# Changes to a minibinder against a molybdate-binding protein

The target is the molybdate ABC transporter substrate-binding protein from Thermoactinomycetaceae.

Target sequence: MIRMFAFFMLLSGLVTGCSPSSGKATLIVSAPASMSDAVSEITRKFEASHPQVDVKVNFGASGSLKQQIEKGAPVDVYLSAGKKEMDALTGKNLILKQTVHSFAGNSLVLIEPKTGSDHLQSLNDLTAPRVKWVAIGEPKFVPAGRYADQALHSFHLWDDLKHKFVFGKDVRQVLTYVEQGQVNAGIVYKTDALTSKKVRIVQTLPENSHQPIQYFVGTVKQTKQAGIAAEYEKFLLSKQSILILHKYGFVTKQQ

Starting binder sequence: MTRAEMKAFLRQKFEAILDPLLAQIHEVDRQIAATGGSGPRADELYIELDRLEREHMGNKITMFDLLMSDDDELLREWVRLMQ

All structures and outcomes here come from computation, not from laboratory measurement.

## Candidate 1: R11L

Problem: If I introduce R11L into the starting binder, does predicted binding go down?

Solution: Yes, it drops sharply. R11, in the binder's first helix, forms hydrogen bonds with both the backbone and the side chain of target Q182. Leucine is shorter and its side chain cannot form such bonds, which may be why the candidate has no reliable placement on the target. The starting design remains the running best.

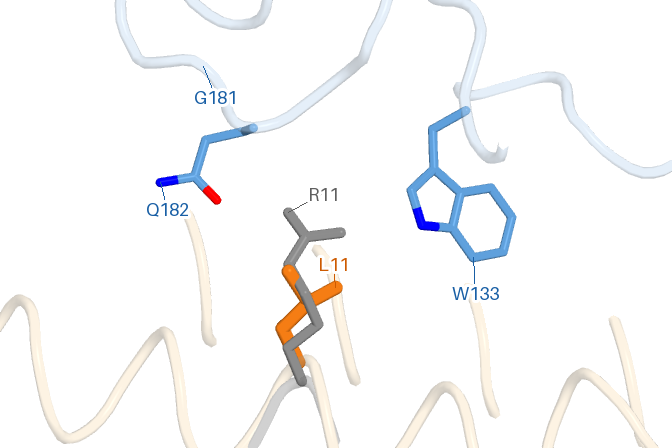
R11L is shown with target W133, G181 and Q182, with the old side chain in gray, the new one in orange and the target's residues in blue. Each close-up shows one of several predicted models, with close polar atoms joined by dashes; the text goes by what most predictions agree on, which may be fewer bonds.

## Candidate 2: M82K

Problem: Imagine a binder that differs from the running best only by M82K. How does its predicted affinity compare?

Solution: It is predicted to be lower. M82 sits in the binder's third helix and makes no consistent contact with the target, yet with lysine there the binding arrangement becomes uncertain. The contacts do not explain this, though a new charge might disturb the binder's own fold. The change is dropped.

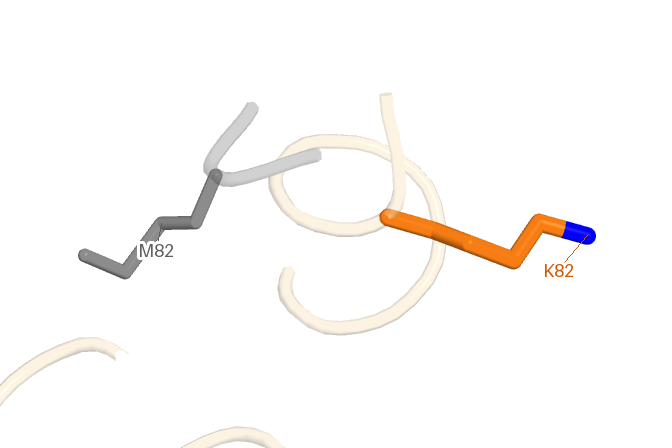
M82K is laid onto the earlier design's pose, with no target residue close enough to draw.

## Candidate 3: L18P

Problem: Is L18P expected to make the binder stick better to the target?

Solution: No, it makes predicted binding far worse. L18, in the first helix, rests against the indole ring of target W133. Proline shortens that greasy side chain and tends to kink helices, and either effect could explain why the candidate finds no convincing fit. Leucine stays.

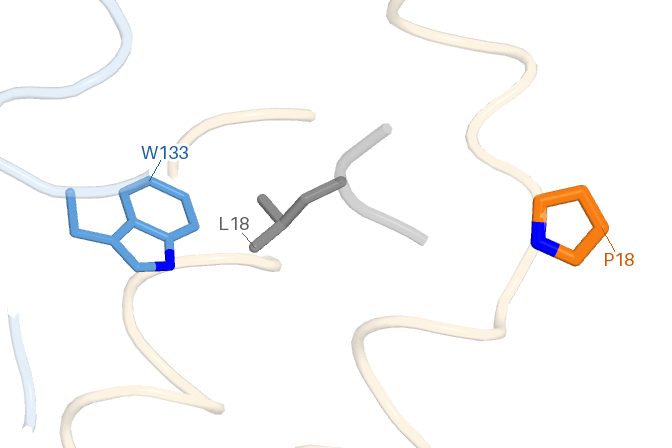
L18P is laid onto the earlier design's pose beside target W133.

## Candidate 4: K60F

Problem: Would K60F help or hurt the modelled interaction?

Solution: It hurts badly. K60, in the second helix, lies against target W133 and donates hydrogen bonds to the backbone of target H163 and F165. With phenylalanine, the binder cannot be placed with confidence. The ring offers a nonpolar surface but no donor, so the loss of those backbone bonds is a likely cause. The starting design is still the running best.

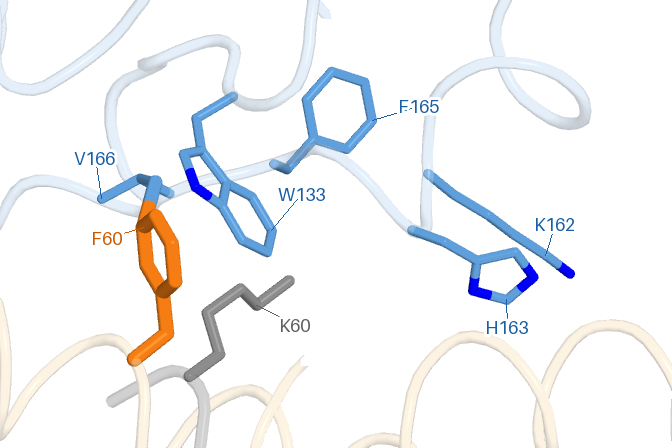
K60F is shown with target W133, K162, H163, F165 and V166.

## Candidate 5: L67A

Problem: Does L67A make this a weaker binder in the prediction?

Solution: No, it is predicted to be a stronger one. L67, in the second helix, presses against target Q182, whereas alanine only grazes target Q180 and Q182. Elsewhere, binder H56 loses its close contact with target H163.

Lighter contact does not in itself explain a gain. One possibility is that a bulky leucine sits awkwardly beside the polar glutamines, while alanine makes room and suits a helix well. L67A is carried forward as the running best.

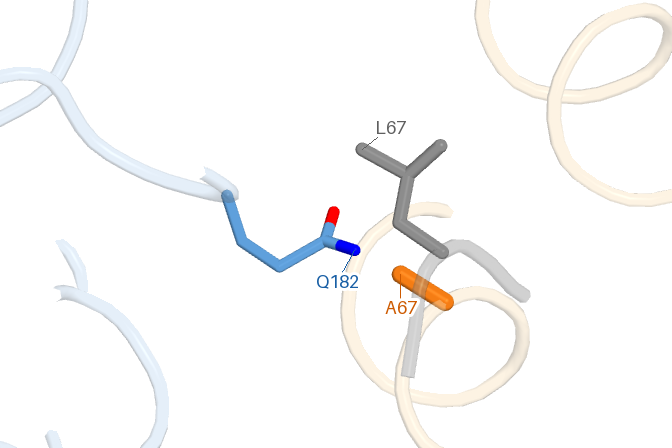
L67A is shown beside target Q182.

## Candidate 6: H56F

Problem: If I add H56F to the L67A design, does computed binding go down?

Solution: No, it goes up. In the running best, H56 in the second helix only brushes target H163. Phenylalanine settles against both H163 and W133 of the target. Its slightly larger, nonpolar ring probably covers these aromatic side chains better, and it has no polar nitrogens that need partners when buried. The running best now carries L67A and H56F.

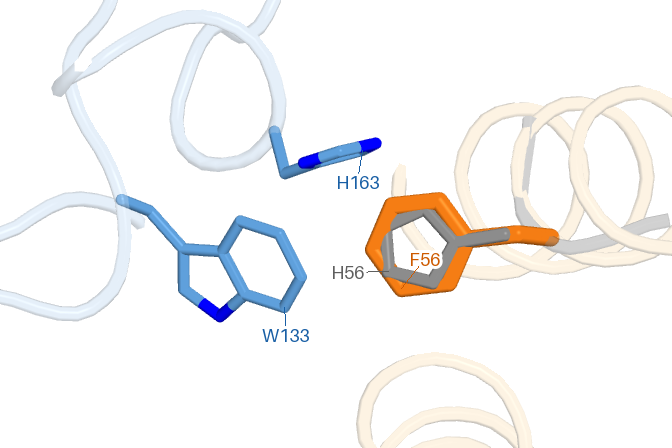
H56F is shown with target W133 and H163.

## Candidate 7: I25H

Problem: Suppose the only difference from the running best is I25H. How does the expected affinity compare?

Solution: It is expected to be much lower. I25, in the first helix, makes only glancing contact with target H163 in the running best, yet histidine leaves the complex poorly defined. So light a contact hardly accounts for the loss. Perhaps isoleucine also supports the binder's own packing in a way a polar ring cannot. The change is not kept.

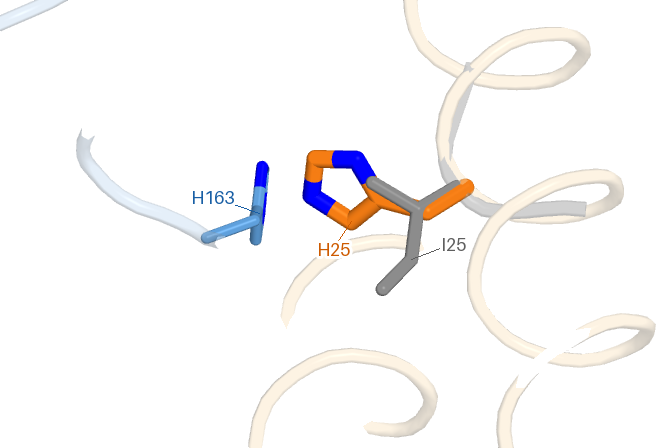
I25H is laid onto the earlier design's pose near target H163.

## Candidate 8: K60F with L67A and H56F

Problem: With L67A and H56F in place, is K60F predicted to make the binder stick better?

Solution: No, predicted binding is again far worse. Binder K60 still leans on target W133 and bonds to the backbone of target H163 and F165, and phenylalanine again leaves no dependable binding arrangement. The same result in both settings suggests that this position needs lysine's slim chain and polar tip. K60 stays.

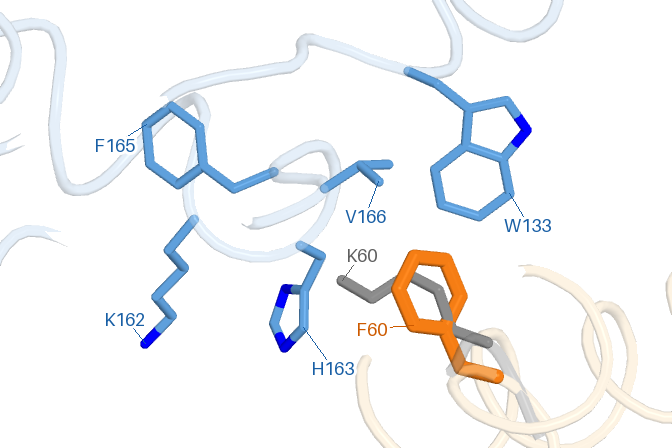
K60F is laid onto the earlier design's pose with target W133, K162, H163, F165 and V166.

## Candidate 9: M68H

Problem: Would M68H help or hurt the predicted interaction with the target?

Solution: It hurts a great deal. M68, in the second helix, spreads across target T176, Y177 and Q180. Histidine keeps only the contact with Y177, and the binder shifts on the target. Flexible, nonpolar methionine can probably mould itself to this surface better than a rigid, polar ring. The running best keeps M68.

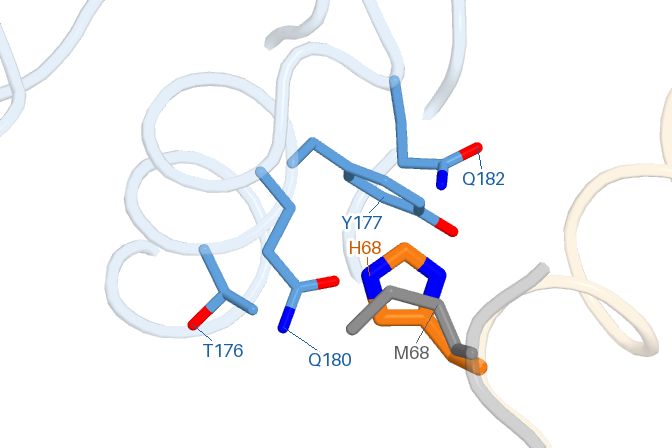
M68H is shown with target T176, Y177, Q180 and Q182.

## Candidate 10: M63V

Problem: Does M63V make this a weaker binder, as modelled?

Solution: Yes, it is modelled as much weaker. M63 reaches from the second helix to target W133, and with valine the binder has no well-defined place on the target. Both residues are hydrophobic, so shape is the likelier issue. Valine is shorter, and its branch next to the backbone is less comfortable in a helix. Methionine is retained.

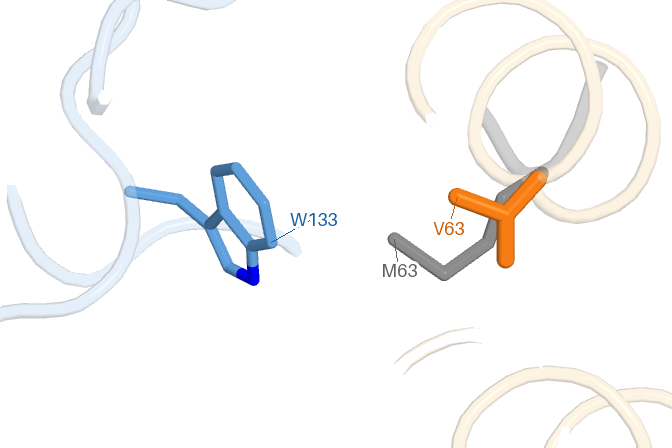
M63V is shown beside target W133.

## Candidate 11: F64D

Problem: If I introduce F64D, does predicted binding go down?

Solution: Yes, it falls steeply. F64, in the second helix, nestles among target W133, V166, Y177, Q182 and V183, a largely nonpolar patch. The aspartate candidate yields no trustworthy complex. Aspartate is probably too small to cover this patch, and burying its charge there would be costly. The change is discarded.

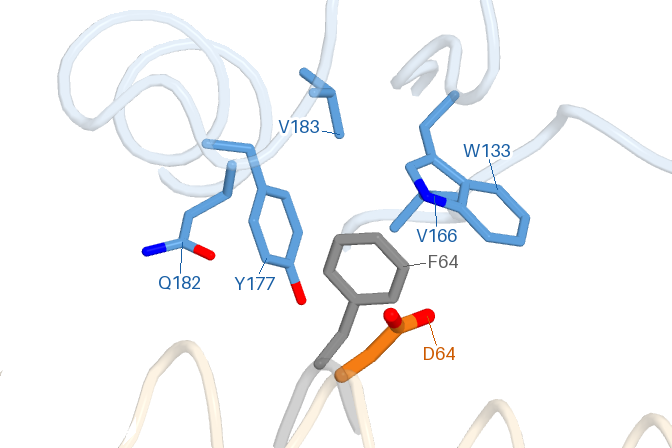
F64D is laid onto the earlier design's pose with target W133, V166, Y177, Q182 and V183.

## Candidate 12: E53S

Problem: Imagine the running best with E53S as its only change. How does its computed affinity compare?

Solution: The computed affinity is far lower. E53, in the second helix, lies against target H163 and forms a hydrogen bond with it, while serine makes no lasting contact with the target. Serine can form hydrogen bonds too, but it appears too short to span this gap. E53 stays.

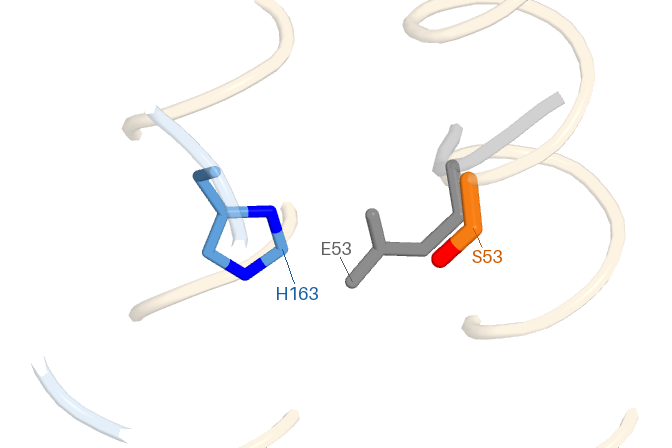
E53S is shown beside target H163.

## Candidate 13: R11A

Problem: Is R11A predicted to make the binder hold the target more tightly?

Solution: No, it makes predicted binding much worse. Cutting R11 in the first helix back to alanine removes the group that bonds to the backbone and side chain of target Q182, and the binder's position becomes uncertain. Alanine is unlikely to clash with anything, which points to the loss of arginine's interactions as the cause. The running best is unchanged.

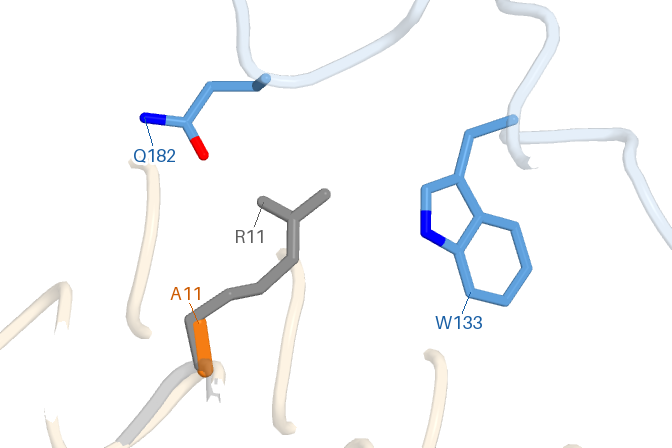
R11A is laid onto the earlier design's pose with target W133 and Q182.

## Candidate 14: R11L with L67A and H56F

Problem: Would R11L help or hurt the modelled interaction now that L67A and H56F are present?

Solution: It hurts severely, as it does in the starting design. Leucine cannot replace the hydrogen bonds from binder R11 to target Q182, and no credible fit emerges. The gains in the second helix apparently cannot make up for losing this polar anchor in the first. R11 is kept.

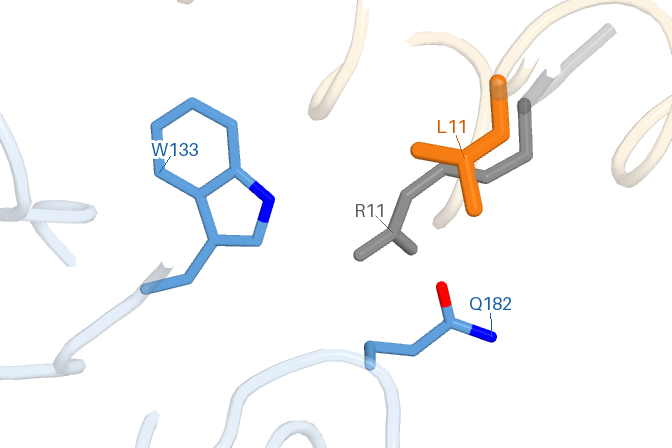
R11L is shown with target W133 and Q182.

## Candidate 15: M57R

Problem: Is M57R expected to make this a weaker binder?

Solution: No, it is expected to be a stronger one. Position 57 lies in the binder's second helix, where neither methionine nor arginine touches the target consistently, so the contacts do not explain the gain. A charged side chain may simply suit this part of the binder better. M57R joins the running best.

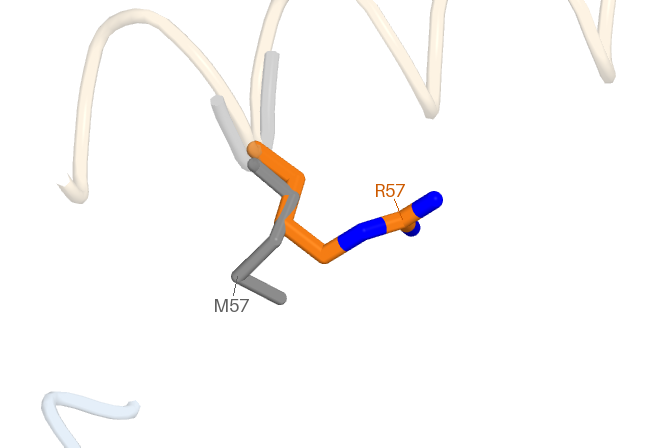
M57R is shown with no target residue close enough to draw.

## The design with H56F, M57R and L67A

The overall best design carries H56F, M57R and L67A. It is predicted to bind far better than the starting design, and its interface is modelled with confidence.

Final binder sequence: MTRAEMKAFLRQKFEAILDPLLAQIHEVDRQIAATGGSGPRADELYIELDRLEREFRGNKITMFDLAMSDDDELLREWVRLMQ

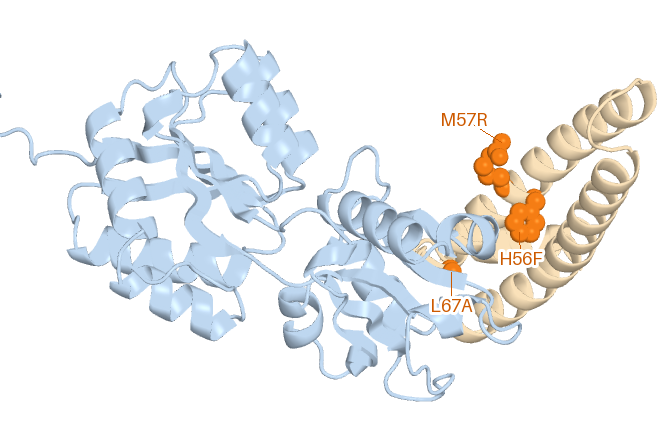
The whole final complex is shown with the target in pale blue, the binder in pale orange and the side chains that differ from the start as orange spheres.

## What this target wants from a binder

The predictions favor generous nonpolar cover for target W133 and its surroundings. Binder L18, F56, M63 and F64 all meet that tryptophan, F64 extends over target V166, Y177, Q182 and V183, and binder M68 rests on target T176 and Y177. Phenylalanine suits positions 56 and 64, and long, flexible methionine suits 63 and 68. At position 67, beside target Q182, small alanine is preferred to leucine.

They also favor long polar side chains that can reach their partners: binder R11 for target Q182, binder E53 for target H163, and binder K60 for the target backbone at F165. Binder E15 and D19 form salt bridges with target K132, and binder L22 touches target H163, but no candidate tests these positions. Away from direct contact, arginine is favored over methionine at 57, for reasons that remain unclear.

The predictions argue against making the polar anchors short or nonpolar, and against proline at 18, valine at 63, aspartate at 64 or histidine at 68. Even positions with little or no target contact call for care, since histidine at 25 and lysine at 82 both lower predicted binding.